A tryptophan on one of the target's helices lay at the centre of this site, with a glutamate and a phenylalanine next in the chain. The target was a bacterial transcriptional regulator, possibly just one domain of it, and the binder was a nanobody. All structures and changes in binding described here were computed, not measured.

Target sequence: MDSQEFKRLRKKLGKNQRQMAELLAVSLKAIHSYEQGWRTVPPAVARQVYFLTSRLGAGDHRPCWDVTGCPEERKVNCPAWEFRSGEICWFVNGTLCDGTARKSWDDKMLVCRNCKMFANRVAD

Starting nanobody, numbered sequentially rather than by an antibody scheme: QVQLVESGGGSVQAGGSLRLSCAASGSIFSIRITGWYRQAPGKQRELVAAISSIGHPLYADFVKGRFTISRDNAKNTVYLQMNSLKPEDTAVYYCKAIKTENAGFRTYNNYWGQGTQVTVSS

The predicted pose of the binder on its target:
Amino acid sequence: MDSQEFKRLRKKLGKNQRQMAELLAVSLKAIHSYEQGWRTVPPAVARQVYFLTSRLGAGDHRPCWDVTGCPEERKVNCPAWEFRSGEICWFVNGTLCDGTARKSWDDKMLVCRNCKMFANRVAD
Amino acid sequence: QVQLVESGGGSVQAGGSLRLSCAASGSIFSIRITGWYRQAPGKQRELVAAISSIGHPLYADFVKGRFTISRDNAKNTVYLQMNSLKPEDTAVYYCKAIKTENAGFRTYNNYWGQGTQVTVSS
């Protein structure tokens, strides 16, 4: 998540920087640093922002394996199924959408940004 | 390492019931998923049911509500309750455990039991 995306999503949530700091349980200085691009938004903070943003929608509750038609062998090995997290699969690291788990959550997001589960529920 | 011991197989008349057990021992704390697979002669091994460490179940379509997977954490045992058995259910049933092995990568190792025979007579 870059500084422009962080600022856009803060505005989409209807929060000023002070309210956003309180909501995410971080300092106001941290919010300033994220929006100025002086600090990278940590994956833990980015996941919170994406989760809250996903709650603004109408609530399509279909899990990712139904939306994407995930093969049963992949599904049973995937942490999204393991932890009942198919509605918020971008939140969980180690998902197998590209055949293998990515090394980091940031690398996983390169795949998720082009997925219906993220684009239709979080990214707009 | 993980060791899996299946039990509860046997012969039963069509319409009958069996309960399979899969007892896990060894390094079991990082087992993510335990499942039952079956293989009939001349057929590919197929998934029957699986259960996650938090109790989230998955069933193959051919189960159609006849089987129930469950776990007993105190005994480190996963059960497959098989009701309304059909001759088509005749197979060797294998327990499989999926364990996380590498914290730096999402690497999973599969562990298999030796299998237990289920035979359903007409």
């Amino acid at each position: 998540m870059d500084s422009q995306e962080f600022k856009r999503l803060r505005k989409k949530l209807g929060k000023n920087q002070r309210q956003m700091a309180e909501l995410l349980a971080v300092s106001l200085k941290a919010i300033h640093s994220y929006e100025q691009g002086w600090r990278t938004v940590p994956p833990a903070v980015a996941r919170q922002v994406y989760f809250l943003t996903s709650r603004l929608g109408a609530g399509d509750h279909r899990p990712c394996w139904d939306v994407t038609g995930c093969p049963e062998e992949r599904k049973v090995n995937c942490p999204a199924w393991e932890f009942r997290s198919g509605e918020i699969c971008w939140f969980v690291n180690g998902t197998l959408c590209d055949g293998t788990a990515r090394k980091s959550w940031d690398d996983k997001m390169l795949v998720c940004r082009n997925c219906k589960m993220f684009a239709n529920r979080v990214a707009d | 390492q993980v060791q899996l011991v299946e039990s509860g197989g046997g012969s039963v008349q069509a319409g009958g019931s069996l309960r399979l057990s899969c007892a896990a021992s060894g390094s079991i704390f990082s087992i993510r998923i335990t499942g039952w697979y079956r293989q009939a002669p001349g057929k590919q091994r197929e998934l029957v049911a699986a259960i996650s460490s938090i109790g989230h179940p998955l069933y193959a379509d051919f189960v159609k509500g006849r089987f129930t997977i469950s776990r007993d954490n105190a005994k480190n045992t996963v059960y497959l309750q098989m009701n309304s058995l059909k001759p088509e259910d005749t197979a060797v049933y294998y327990c499989k455990a999926i364990k996380t092995e590498n914290a730096g990568f999402r690497t999973y190792n599969n562990y298999w039991g030796q299998g237990t025979q289920v035979t359903v007579s007409s």

Each mutant was made from, and compared with, the working design, meaning the best one up to that point.

H56M+I98L replaced a CDR2 histidine that lay against target Trp65, Trp81 and Arg84 and hydrogen-bonded to the Trp81 backbone, plus a CDR3 isoleucine that grazed target Asn77. Predicted binding was greatly reduced, and the mutant could not be placed reliably. Methionine lacks histidine's ring and polar nitrogens, which may have mattered.

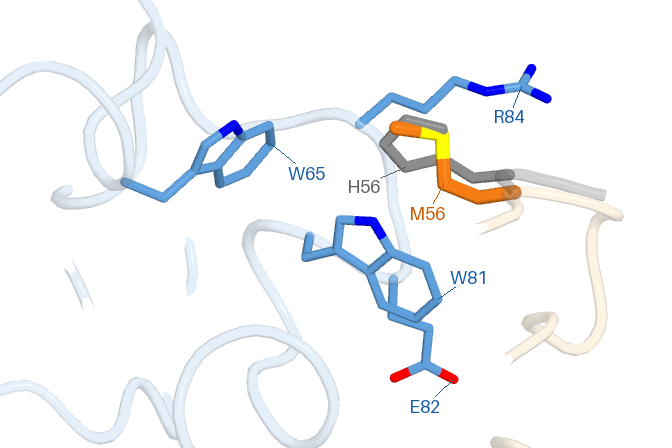
H56M is shown with target Trp65, Trp81, Glu82 and Arg84, with the old side chain gray, the new one orange and target residues blue. The close-ups each come from a single predicted structure, whose polar contacts are dashed; the text goes by what most predictions agree on, which may be fewer bonds.

R32L+G55D removed a CDR1 arginine that formed a salt bridge with target Glu82 and a hydrogen bond to the target's Asn77 backbone. It also changed a CDR2 glycine whose backbone bonded to target Arg84. This was a much poorer predicted binder, with no dependable model of the complex. Leucine cannot make arginine's polar contacts, and aspartate may have strained the loop.

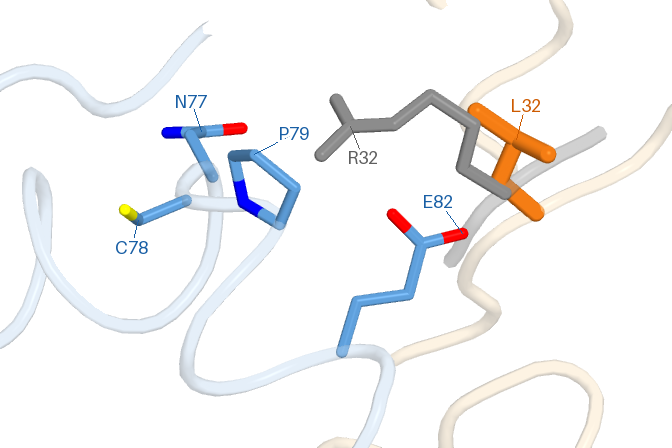
R32L is shown with target Asn77, Cys78, Pro79 and Glu82.

I33R+I54L altered two isoleucines, the first resting on target Val76 and Trp81, the second on target Glu82 and Phe83. Predicted binding fell sharply, and no clear pose emerged. A long, charged arginine on a hydrophobic patch seemed the likelier problem, though it was not tested alone.

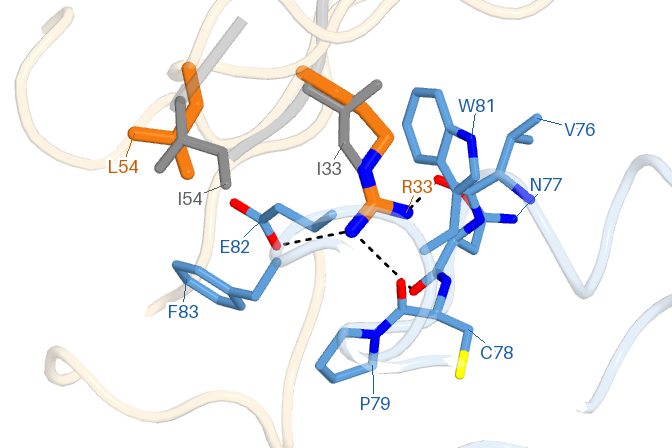
I33R+I54L is shown with target residues including Val76, Trp81, Glu82 and Phe83.

S53Y+L58P changed a CDR2 serine that brushed target Glu82 and a leucine that covered target Lys75 and Trp81. The mutant was a far poorer predicted binder of uncertain placement. Proline could have distorted the strand, or tyrosine could have crowded the loop.

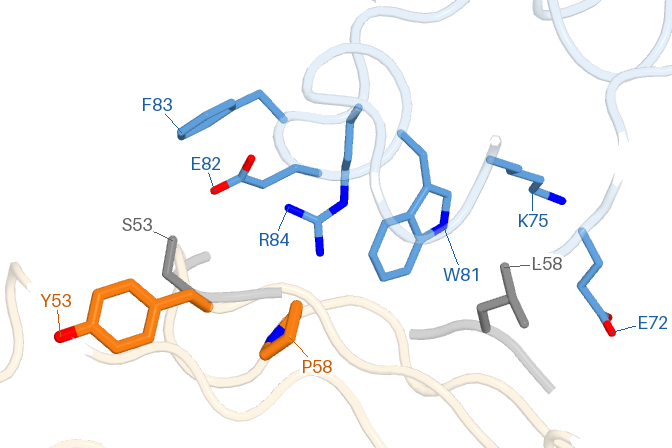
S53Y+L58P is laid onto the earlier design's pose, near target Lys75, Trp81 and Glu82.

F105Y+R106F changed a CDR3 phenylalanine with no lasting target contact and an arginine that just reached target Ala101. Predicted binding was improved, and this became the working design. Tyr105 hydrogen-bonded to target Glu82 and lay against it and Phe83, while Phe106 settled onto target Pro79, Asn93, Gly94 and Ala101. The binder's Pro57 also gained a backbone hydrogen bond to target Trp81. Both substitutions plausibly helped by putting idle positions to use.

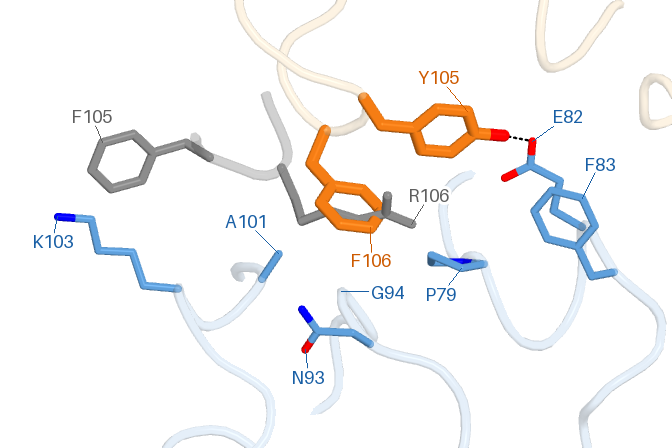
F105Y+R106F is shown with target residues including Pro79, Glu82, Phe83, Asn93, Gly94 and Ala101.

I54F+Y59P replaced the isoleucine now touching target Glu82, Phe83 and Arg84, and a tyrosine at the fringe of target Glu72. The result was a poorer predicted binder. Phe54 reached only target Phe83, and the binder's Ser52 and Pro57 lost their hydrogen bonds to the target. The larger ring may have displaced CDR2, although the proline could have contributed.

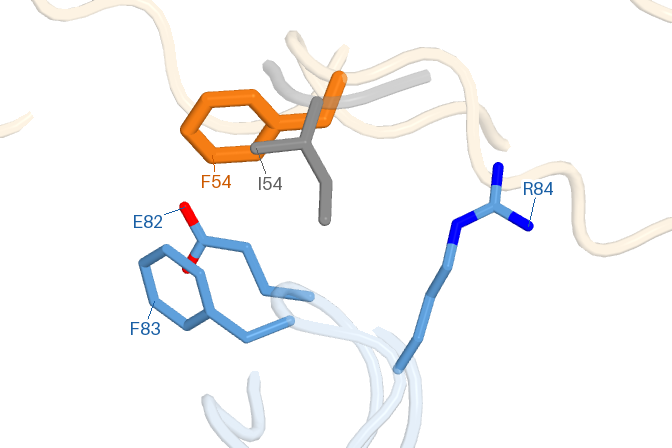
I54F is shown with target Glu82, Phe83 and Arg84.

A50S+I51H changed two CDR2 residues in faint contact with target Trp81, the alanine also approaching target Val76. Predicted binding was greatly reduced, without a trustworthy pose. Such light contacts did not explain this, but position 51 usually faces a nanobody's core, where histidine may fit badly.

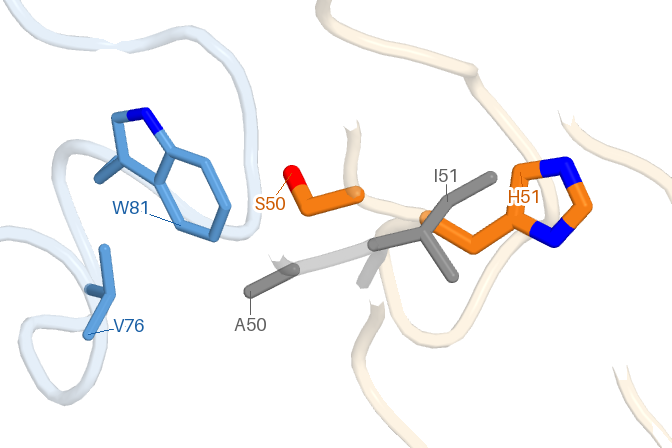
A50S+I51H is shown with target Val76 and Trp81.

I54W alone put tryptophan in place of the isoleucine spanning target Glu82, Phe83 and Arg84. Predicted binding was reduced. Like phenylalanine, it touched only target Phe83, while the binder lost its hydrogen bonds from Ser52 to target Glu82 and from Gly55 to target Arg84. A large ring here apparently disturbed the neighbouring contacts.

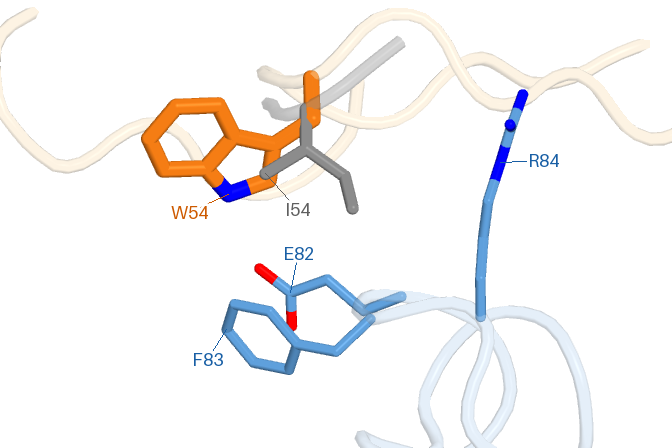
I54W is shown with target Glu82, Phe83 and Arg84.

S52Y+Y105F replaced a serine tucked against target Trp81 and bonded to the target's Glu82 backbone, and removed the tyrosine hydroxyl that also bonded to Glu82. This made a much poorer predicted binder, which could not be positioned with confidence. Tyrosine was probably too large for the serine's space, and both hydrogen bonds were at risk.

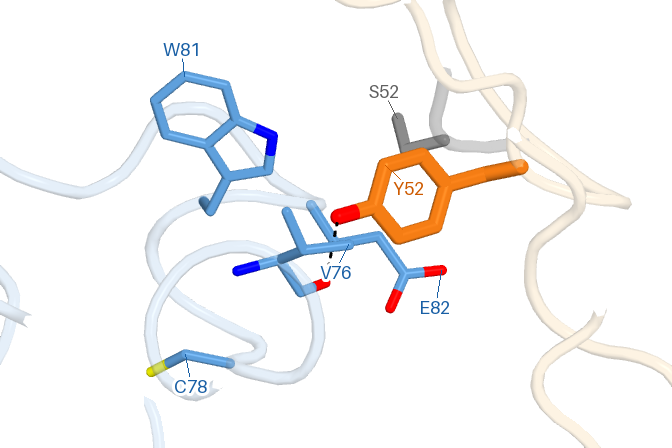
S52Y is shown with target Val76, Cys78, Trp81 and Glu82.

A50V+Y105F enlarged the alanine bordering target Val76 and Trp81 and took away the same tyrosine hydroxyl from beside target Glu82. Predicted binding dropped steeply. Val50 made closer contact with Val76 and Trp81, but Phe105 no longer held the target, and the binder's Tyr37 lost a hydrogen bond to target Glu73. Phenylalanine had been idle at 105 in the starting design too, suggesting that the hydroxyl anchored the ring, though Val50 may have shared the blame.

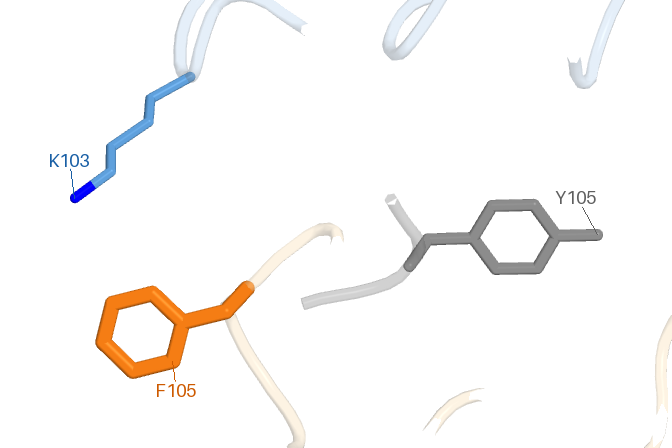
Y105F is shown near target Lys103, with the old binder laid onto the new pose.

H56D+K96D put aspartates in place of the histidine among target Trp65, Trp81 and Arg84 and a CDR3 lysine then only marginally touching target Glu73. It was a poorer predicted binder. The pose shifted, and Asp56 formed a salt bridge with target Arg84 but left both tryptophans. That bridge seemingly could not replace the ring's contacts, and Asp96 may also have been unwelcome near acidic Glu73.

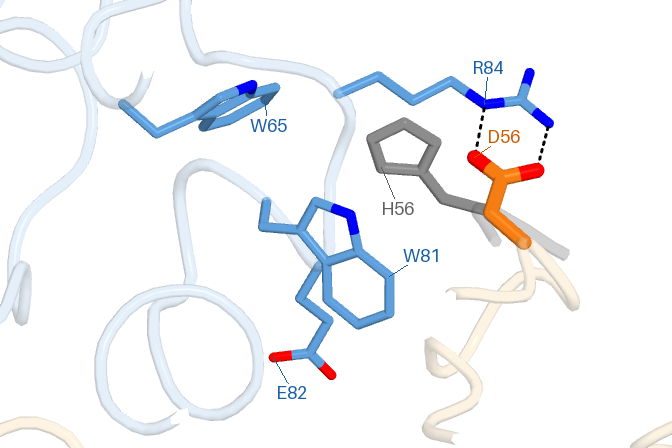
H56D is shown with target Trp65, Trp81, Glu82 and Arg84.

I98P+Y108Q changed two CDR3 residues that each skimmed target Asn77. Predicted binding was strongly reduced. Neither new residue held a contact, and the binder's Tyr105 and Phe106 lost touch with target Phe83 and Asn93, respectively. The substitutions may have reshaped CDR3.

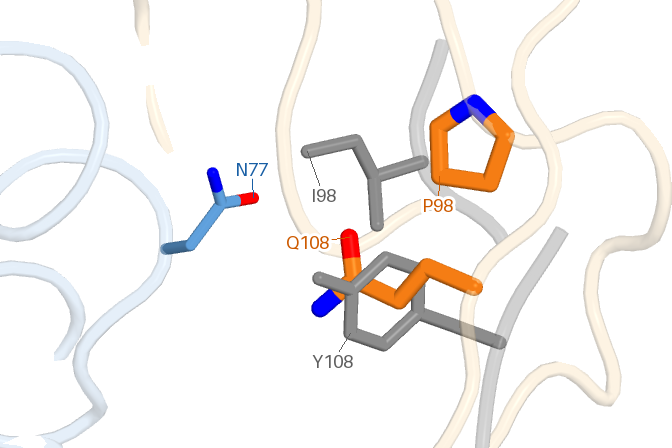
I98P+Y108Q is shown with target Asn77.

L58Q swapped the leucine lying across target Lys75, Val76 and Trp81 for a polar residue of similar size. Predicted binding was reduced. Gln58 kept those neighbours and added a hydrogen bond to Lys75, but the binder lost contacts elsewhere, including Pro57's bond to target Trp81. An amide was perhaps a worse cover for this largely nonpolar patch.

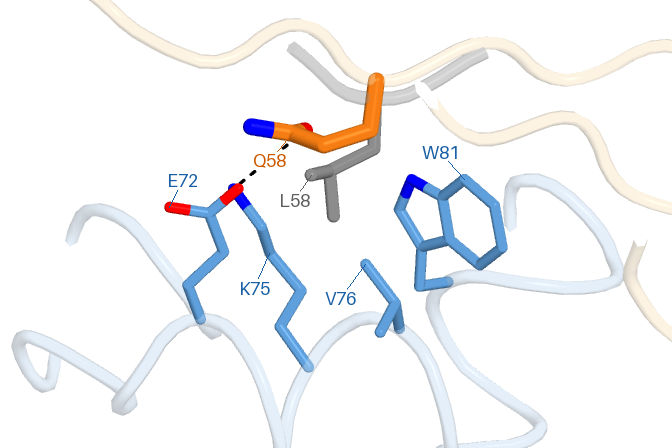
L58Q is shown with target Glu72, Lys75, Val76 and Trp81.

S52D+G55V altered the serine bonded to the target's Glu82 backbone and the glycine bonded to target Arg84. The mutant was a far poorer predicted binder and found no convincing pose. Aspartate would put a negative charge beside Glu82, and branched valine may not adopt the glycine's backbone shape.

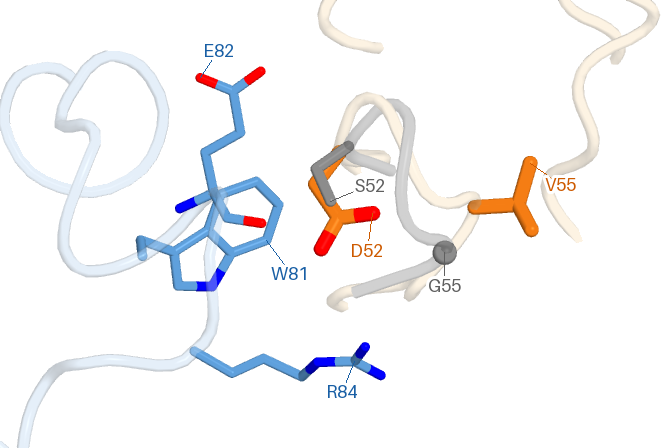
S52D+G55V is shown with target Trp81, Glu82 and Arg84.

S52T+L58H changed that serine next to target Trp81 and Glu82, along with the leucine over target Lys75, Val76 and Trp81. Predicted binding was essentially unchanged, so the working design stayed. His58 kept the leucine's contacts and hydrogen-bonded to target Glu72 and Lys75. Thr52 stayed in place without the serine's hydrogen bond, and the binder's Ile54 lost contact with target Glu82 and Phe83. Gains and losses may have cancelled.

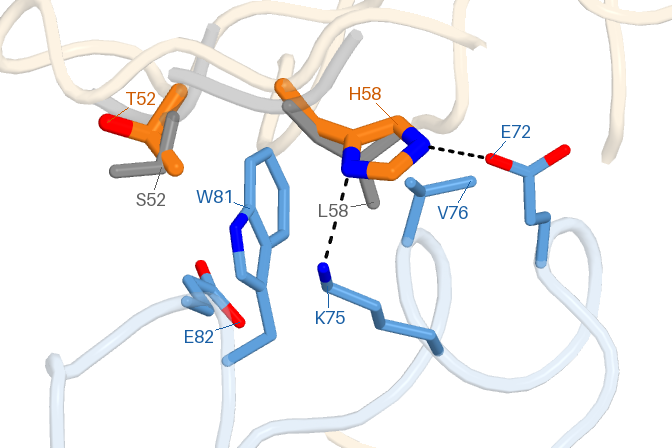
S52T+L58H is shown with target Glu72, Lys75, Val76, Trp81 and Glu82.

I33V trimmed one carbon from the CDR1 isoleucine resting on target Val76 and Trp81. This was a better predicted binder and became the working design. Val33 kept only the Trp81 contact. The contacts did not explain the gain, though a smaller side chain may have eased crowding.

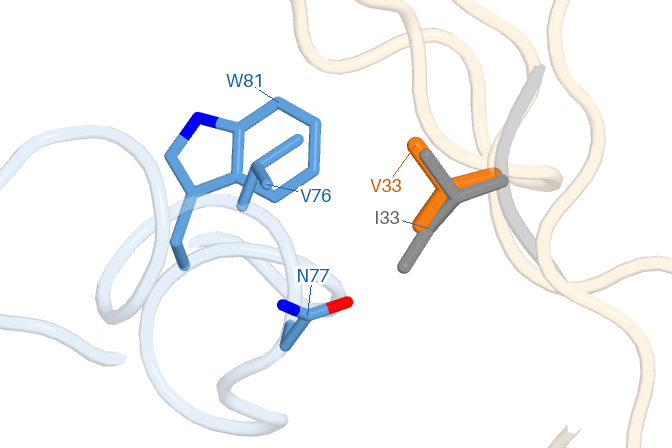
I33V is shown with target Val76, Asn77 and Trp81.

P57T+I98L replaced the proline whose backbone bonded to target Trp81 and the isoleucine loosely touching target Val76 and Asn77. Predicted binding was improved, and both substitutions were kept. Leu98 sat firmly against Asn77, Thr57 only grazed Trp81, and the binder's Asp61 no longer lay close to the like-charged target Glu72. Better packing or less repulsion could account for the gain. Leu98's presence here also pointed to methionine as the trouble in H56M+I98L, although the background differed.

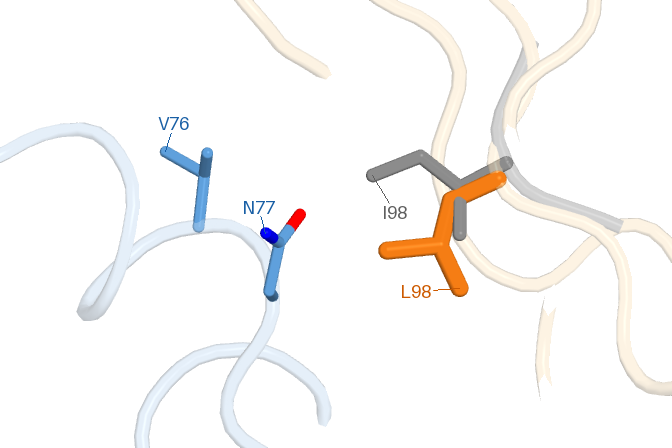
I98L is shown with target Val76 and Asn77.

The best design overall carried I33V+P57T+I98L+F105Y+R106F. It was a far better predicted binder than the start, with a confidently modelled interface.

Final sequence: QVQLVESGGGSVQAGGSLRLSCAASGSIFSIRVTGWYRQAPGKQRELVAAISSIGHTLYADFVKGRFTISRDNAKNTVYLQMNSLKPEDTAVYYCKALKTENAGYFTYNNYWGQGTQVTVSS

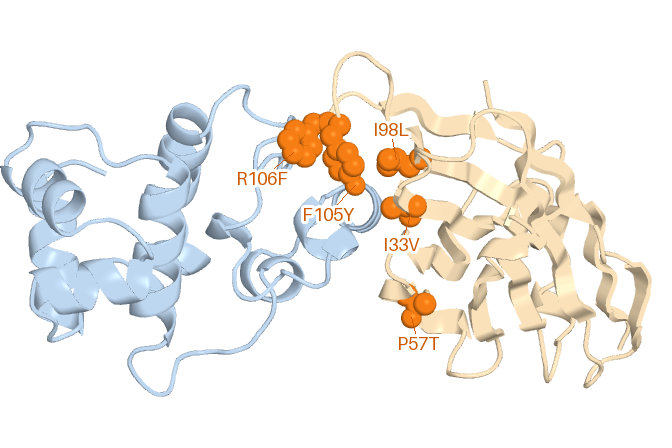
The whole final complex is shown with the target pale blue, the binder pale orange and side chains that differ from the start as orange spheres.

The predictions favored a binder that closely surrounded target Trp81 and Glu82. Around Trp81, that meant a compact hydrophobic residue at binder position 33, histidine at 56 and leucine at 58, where histidine was tolerated alongside Thr52. Glu82 was met by the binder's positive Arg32 and the hydroxyls of Ser52 and Tyr105, while Ile54 covered target Phe83 and Gly55 bonded to target Arg84. Farther out, the favored design had aromatic Phe106 on the target's Pro79 and Ala101 patch, Leu98 and Tyr108 on target Asn77, and Tyr37 and Lys96 on target Glu73.

The predictions argued against a large ring at 54 and glutamine at 58. On the weaker evidence of paired substitutions, they also disfavored bulk or charge at 33 and 52, replacing Arg32, Gly55 or His56, losing the Tyr105 hydroxyl, and proline at 58, 59 or 98. An extra hydrogen bond or salt bridge did not by itself improve predicted binding when the surrounding fit suffered.